Designing a minibinder against a bacterial DUF1499 domain-containing protein

Target sequence: MKRLFLASLASLLTGCAGTRPATLGAHDGRLAPCPSTPNCVCSQGASADHHIEPLRYQGNPTDARERLLAALRAMRGARIITSEPAYVHAEFTSRLLRFVDDVEFLLTDEGLIHVRSASRIGRSDFGVNRKRIEAVRSAFEGG

Starting binder sequence: QRPRLSPEEVRQIVEMLSEVAKDARKKGLSSDEAKEPMVKTLEENGVPVNEDTRDIFRFVEKQ

Predicted starting complex, target first:
Amino acid sequence: MKRLFLASLASLLTGCAGTRPATLGAHDGRLAPCPSTPNCVCSQGASADHHIEPLRYQGNPTDARERLLAALRAMRGARIITSEPAYVHAEFTSRLLRFVDDVEFLLTDEGLIHVRSASRIGRSDFGVNRKRIEAVRSAFEGG
Amino acid sequence: QRPRLSPEEVRQIVEMLSEVAKDARKKGLSSDEAKEPMVKTLEENGVPVNEDTRDIFRFVEKQ
């Protein structure tokens, strides 16, 4: 018996999830630059419109990474996809329409965590990616 | 926690904001510039501006 496509097509009506981009990852100590669309912020080499400050931490990077993971796990819609000693990737899925944004963190030995937060689809995110990084900062640095 | 908007409420808000976005586009406003009239429209209709309604902004802009 073939169980073909009894799945509902209704979930396709939003088309908001997108696909996981090929740019993900740290390459030569850097996260990918933001594209020109106003739905991306990054801390490395960004023009003013895309720029956001890195996160800051005291002490060793292993403890900082664990604190970052704890902050992410406490946030609505976060799913940790990759967790390596110096690199973390999380997907954030919006509550109502399930837009997916990719958030990446690159830990340095100098007490900084570089960040990139970018939407998969659309042009404007209406400030969501910036607000998300500031919420992560608050949970990570305040905690 | 805030209650989730019903599918009917979502449809009504999408219709309302799609008209606002269409009007903004005719006036040459960018997507970011259209945010203010969309927020004003929600407030005038007693709809809270929150994460869920901002999600609808993204949907309307994507269309």
């Amino acid at each position: 018996m073939k169980r073909l496509f009894l799945a509902s097509l209704a979930s396709l009506l939003t088309g908001c999830a997108g696909t996981r981009p090929a740019t993900l990852g740290a390459h030569d100590g850097r996260l990918a630059p933001c594209p020109s669309t106003p739905n991306c912020v990054c801390s490395q080499g960004a023009s003013a419109d895309h720029h956001i400050e890195p996160l800051r931490y005291q002490g060793n990077p292993t403890d900082a990474r664990e604190r970052l993971l704890a902050a992410l796990r406490a946030m609505r819609g976060a799913r940790i996809i990759t967790s390596e000693p110096a690199y973390v990737h999380a997907e954030f899925t919006s509550r109502l329409l399930r837009f997916v944004d990719d958030v990446e963190f690159l830990l340095t030995d100098e007490g900084l965590i570089h960040v990139r937060s970018a939407s998969r689809i659309g042009r404007s995110d209406f400030g969501v990616n910036r607000k998300r990084i500031e919420a992560v900062r608050s949970a990570f640095e305040g905690g | 926690q805030r209650p989730r908007l019903s599918p009917e409420e979502v449809r009504q808000i999408v219709e309302m904001l799609s008209e606002v976005a269409k009007d903004a586009r005719k006036k040459g406003l960018s997507s970011d510039e259209a945010k203010e009239p969309m927020v004003k429209t929600l407030e005038e209709n007693g709809v809270p501006v929150n994460e869920d309604t901002r999600d609808i902004f993204r949907f309307v802009e994507k269309q």

All structures and binding effects described here are computed predictions rather than measurements.

1. Swap in V to A at position 10, S to A at position 31 and F to Y at position 57, and the binder is predicted to end up much weaker. Originally, binder V10 rests against target L96 and F57 against target F126, while S31 only grazes the target. Less bulk at 10 or an added hydroxyl at 57 could disturb these hydrophobic contacts, but the variant cannot be placed reliably, so its own contacts are unknown.

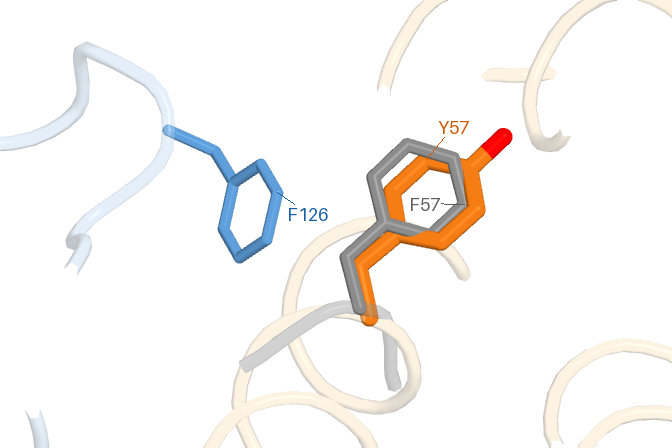
F to Y at position 57 near target F126, overlaid on the earlier pose, with the old side chain gray, the new one orange and target residues blue. These views use one predicted model apiece and draw its polar contacts as dashes; the text goes by what most predictions agree on, which may be fewer bonds.

2. Predicted affinity for the variant with M to I at position 38, R to Q at position 58 and K to F at position 62 drops sharply. Binder M38 contacts target F126, and K62 contacts target I121. Binder R58 lies against target F99, D125 and F126, forms a salt bridge with D101 and hydrogen-bonds to S119. Neutral glutamine cannot form that bridge, a plausible cost, although no mutation is isolated and the new pose is uncertain.

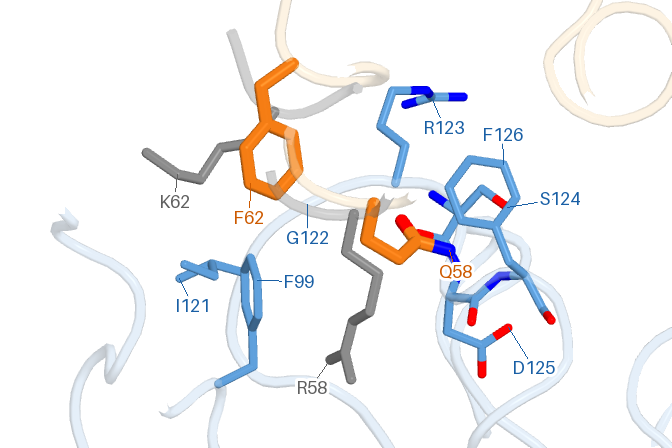
R to Q at position 58 and K to F at position 62, overlaid on the earlier pose near target F99, I121 and F126.

3. I to A at position 56 is expected to weaken binding greatly. Binder I56, in helix 3, sits against target L96. No dependable pose emerges with alanine, whose lone methyl group probably leaves this hydrophobic contact underfilled.

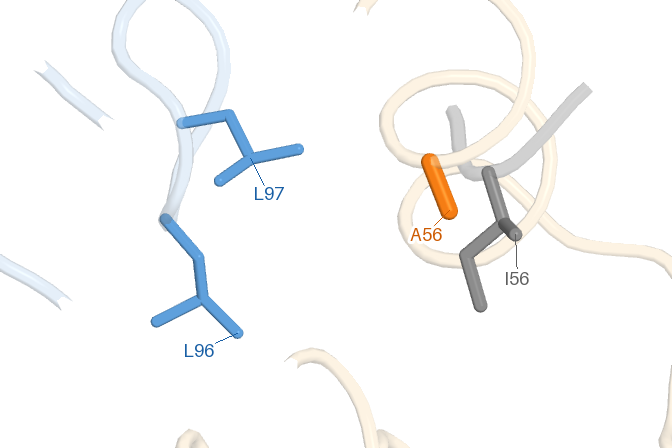
I to A at position 56, with target L96 and L97.

4. For Q to R at position 1 with F to Q at position 57, the binding outlook is likely negative. Binder Q1 has no lasting target contact, whereas F57 meets target F126. Trading an aromatic ring for a polar amide is the likelier cause, though the variant's placement is too uncertain to tell.

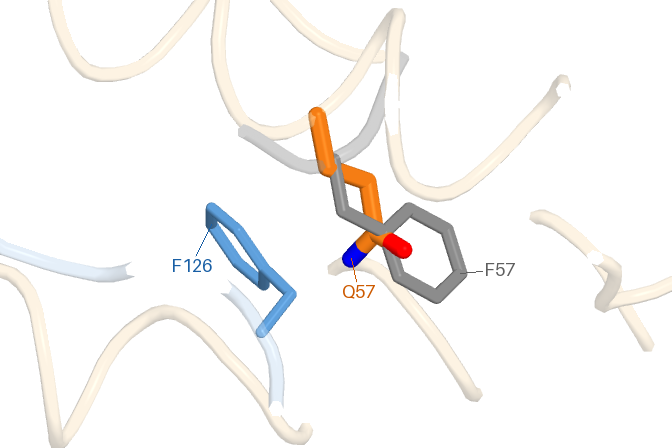
F to Q at position 57, with target F126.

5. Following M to I at position 38, D to F at position 55 and R to Q at position 58, the modelled complex is far less stable, with no trustworthy pose. Binder D55 nestles against target L96 and L97, hydrogen-bonding to S94 and the L97 backbone. Phenylalanine cannot make those bonds. The other two mutations also occur in variant 2, so the loss cannot be pinned on position 55.

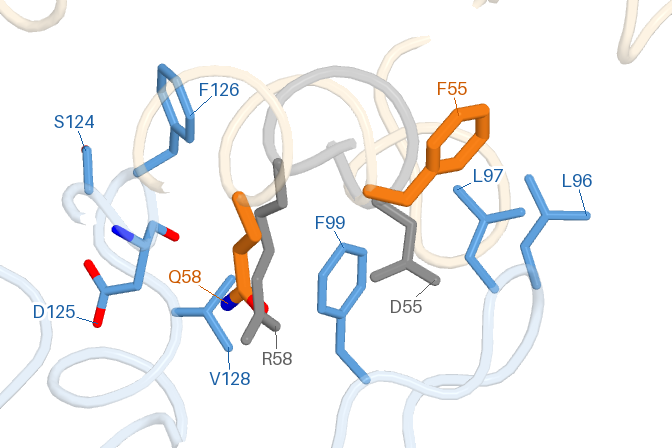
D to F at position 55 and R to Q at position 58, overlaid on the earlier pose near target L96, L97, F99 and F126.

6. Here's the takeaway for F to V at position 59: predicted binding deteriorates. Binder F59 covers target L97 and F99. Valine is also hydrophobic but probably too short to span both, and the variant finds no clear position on the target.

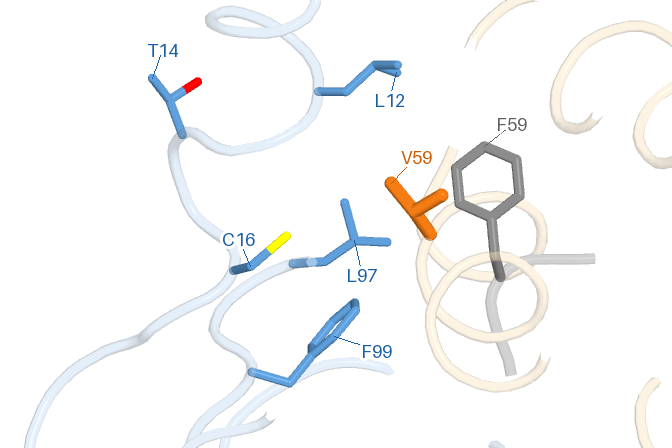
F to V at position 59, with target L12, C16, L97 and F99.

7. Swap in F to V at position 57 and R to W at position 58, and the computed binding ends up far weaker. The pose is unresolved, but valine removes a ring that meets target F126, and tryptophan cannot replace arginine's charge pairing with target D101. Either could explain the loss.

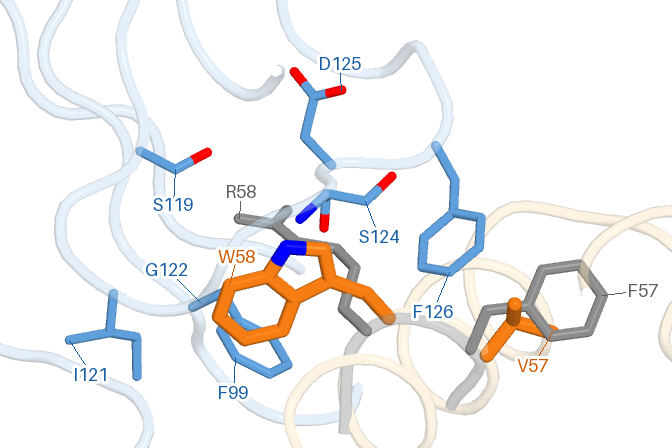
F to V at position 57 and R to W at position 58, overlaid on the earlier pose near target F99, S119 and F126.

8. Predicted affinity for the variant with D to E at position 52 falls steeply. Binder D52 forms a salt bridge with target R95 and touches L96. Glutamate keeps the charge yet yields no reliable pose, suggesting that one extra methylene is enough to spoil the fit.

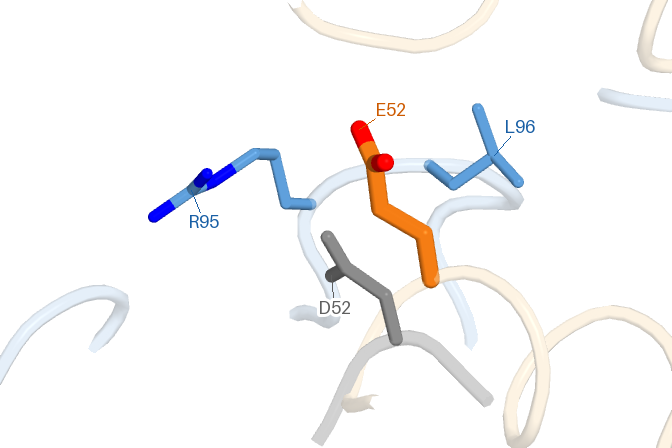
D to E at position 52, with target R95 and L96.

9. R to K at position 54 is expected to leave binding about as it is. Both side chains put a positive charge near target K131, so any repulsion presumably remains. Elsewhere, binder K62 gains contact with target G122, while R58 loses target F126 and E61 loses target R123. The starting binder is still the best design so far.

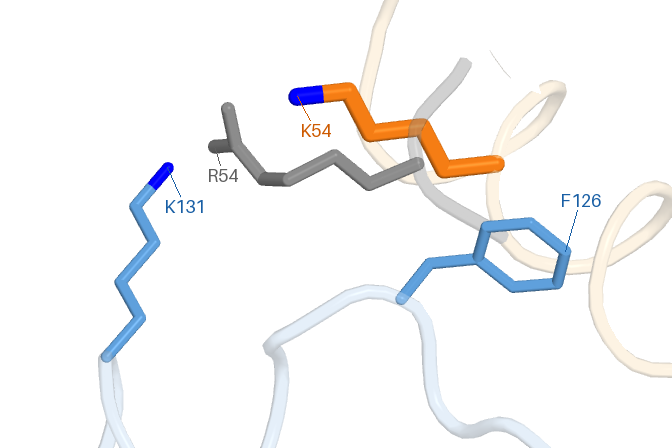
R to K at position 54, with target F126 and K131.

10. For D to E at position 55 with F to S at position 57, the predicted binding outlook is strongly negative. The longer acid may misalign the hydrogen bonds to target S94 and L97, and serine offers target F126 little nonpolar surface. Without a credible pose or separate variants, both remain guesses.

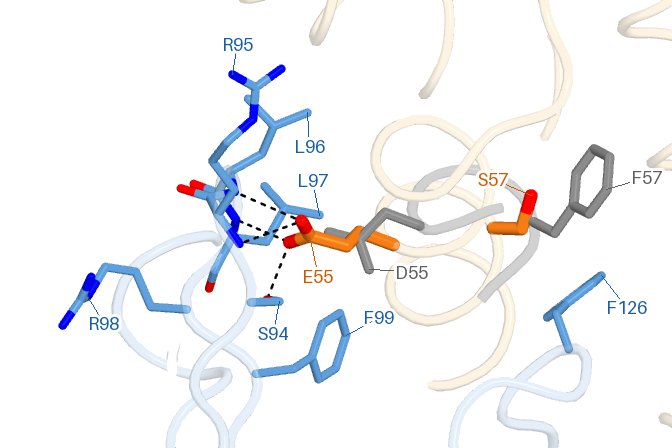
D to E at position 55 and F to S at position 57, with target S94, L96, L97 and F126.

11. Following E to F at position 61 and K to L at position 62, the complex is predicted to be more stable. Binder F61 keeps the contact with target F126 but gives up glutamate's contacts with R123, including a backbone hydrogen bond. Binder L62 retains target I121 and adds F99. Elsewhere, binder S31 gains contact with target F126 and R58 loses it. Nonpolar side chains seem to suit this hydrophobic patch, and both mutations are carried forward.

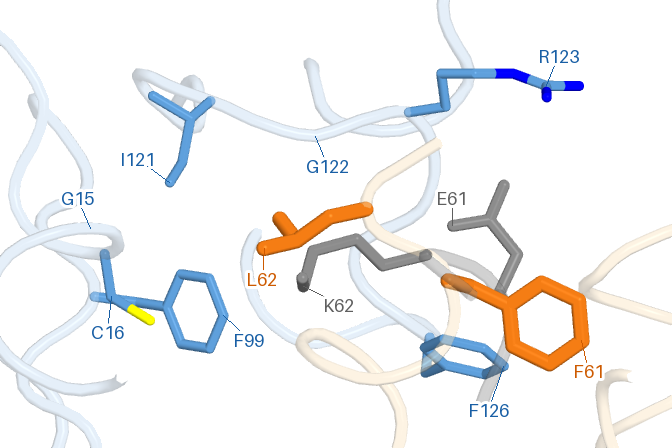
E to F at position 61 and K to L at position 62, with target F99, I121, R123 and F126.

12. Here's the takeaway for L to I at position 5, K to M at position 35 and I to V at position 56: modelled binding deteriorates markedly from the best design so far. Beforehand, binder L5 brushes target L96, I56 presses against it, and K35 lies on target F126. Shrinking position 56 echoes variant 3, but the new pose is undetermined and the other mutations may contribute.

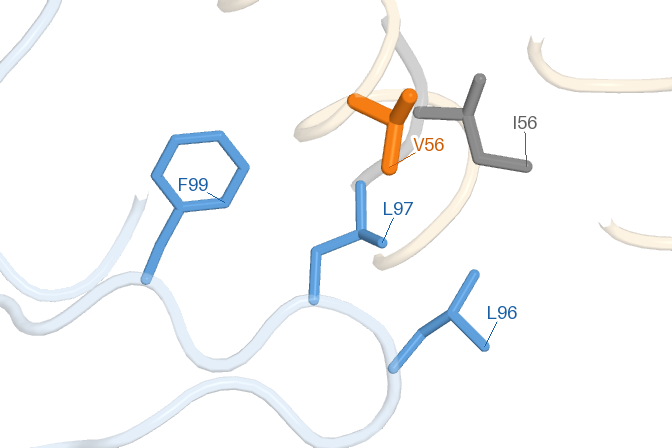
I to V at position 56, overlaid on the earlier pose near target L96, L97 and F99.

13. Swap in I to L at position 13, D to E at position 32 and E to K at position 43, and the binder is predicted to end up stronger. Positions 13 and 43 make no persistent target contact before or after. Binder D32 hydrogen-bonds to target S124 in the starting design but not in the best design so far; E32 restores that bond, perhaps through longer reach. Binder R54 also gains contact with target K131, while S31 loses target F126. All three mutations are kept, with the credit undivided.

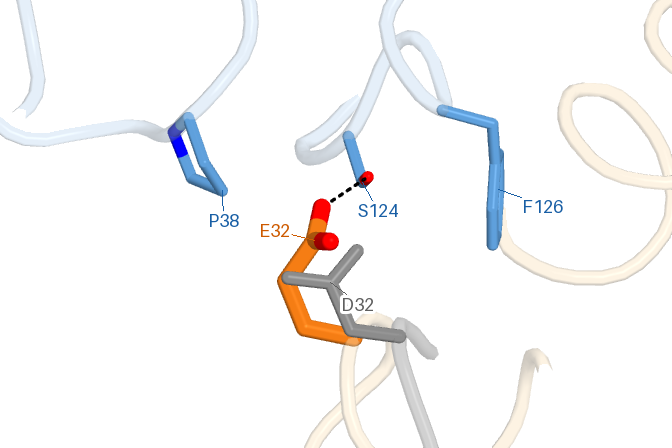
D to E at position 32, with target P38, S124 and F126.

14. Predicted affinity for the variant with R to I at position 54 goes up. Binder R54 touches target V128 and K131, bringing like charges together; isoleucine instead settles against target F126. Since lysine made little difference in variant 9, the gain plausibly comes from removing the positive charge, adding a hydrophobic contact, or both. This mutation is kept.

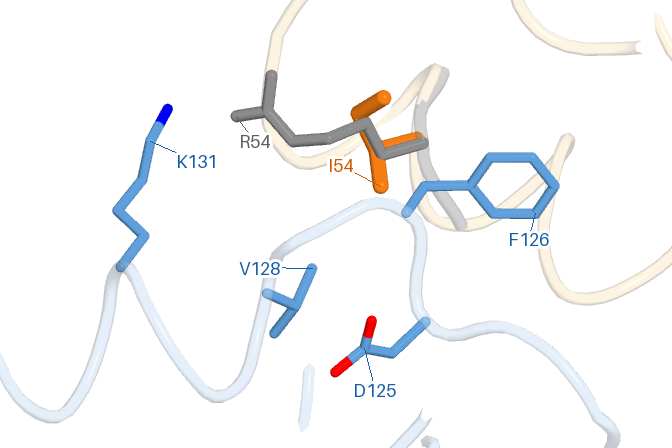
R to I at position 54, with target F126, V128 and K131.

15. R to E at position 2, P to A at position 3 and S to N at position 30 are together expected to leave binding essentially unchanged. Binder R2 and P3 now only skim target R95, their replacements make no steady contact, and neither residue at position 30 engages the target. These loop positions appear to contribute little, and the mutations are not kept.

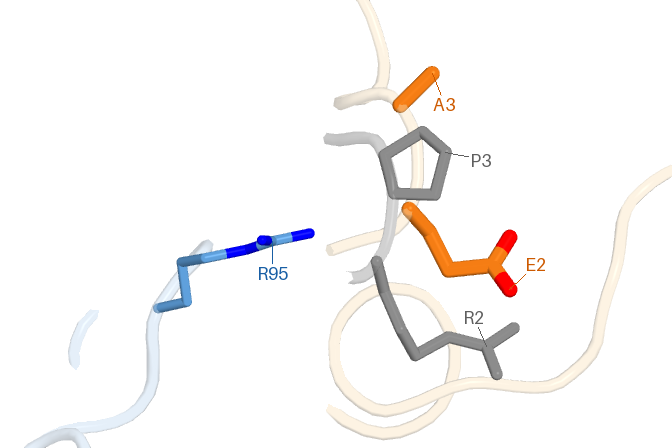
R to E at position 2 and P to A at position 3, with target R95.

16. For K to Q at position 35 with D to S at position 52, the binding outlook is likely negative. Binder Q35 still contacts target F126 and S52 still contacts target L96, but the salt bridge to R95 disappears, as does binder F59's contact with target F99. The missing bridge is a reasonable suspect, though not isolated.

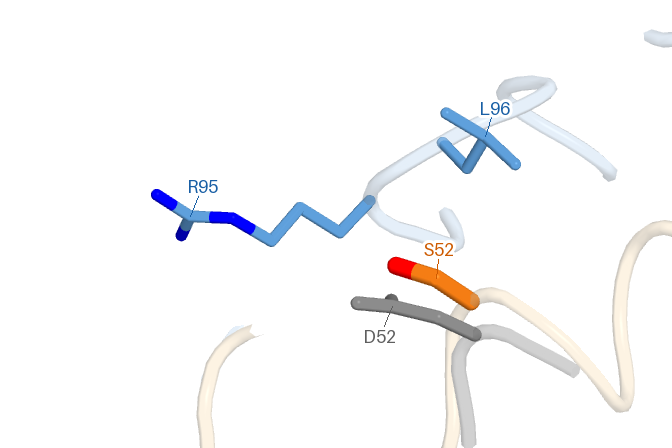
D to S at position 52, with target R95 and L96.

The best design overall is variant 14, which combines the mutations of variants 11, 13 and 14. It is predicted to bind far better than the start, with a confidently modelled interface.

Final binder sequence: QRPRLSPEEVRQLVEMLSEVAKDARKKGLSSEEAKEPMVKTLKENGVPVNEDTIDIFRFVFLQ

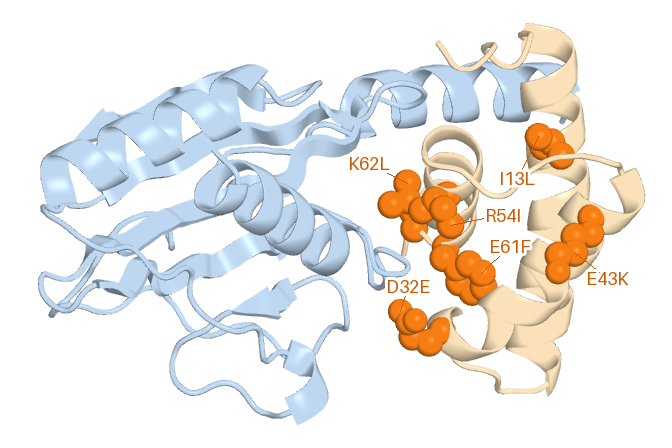
The final complex, with the target pale blue, the binder pale orange and side chains that differ from the start as orange spheres.

For this target, the predictions favor hydrophobic coverage of two areas, mainly from helix 3. Target F126 is surrounded by binder K35, M38, I54, F57 and F61. Target L96 meets binder V10 and I56, while the neighboring L97, F99 and I121 are covered by binder F59 and L62. The favored choices are isoleucine at 54 and 56, phenylalanine at 59, and phenylalanine at 61 paired with leucine at 62. Every variant replacing F57 fares worse, although each carries other mutations.

The predictions also favor keeping well-fitted polar anchors: binder D52 for target R95, D55 for target S94 and the L96 and L97 backbone, and R58 for target D101 and S119. Binder E32 adds a hydrogen bond to target S124. The evidence is direct for position 52 and comes from combined mutations for the others. They argue against shrinking positions 56 or 59, lengthening the acid at 52, and leaving a positive charge at 54 beside target K131.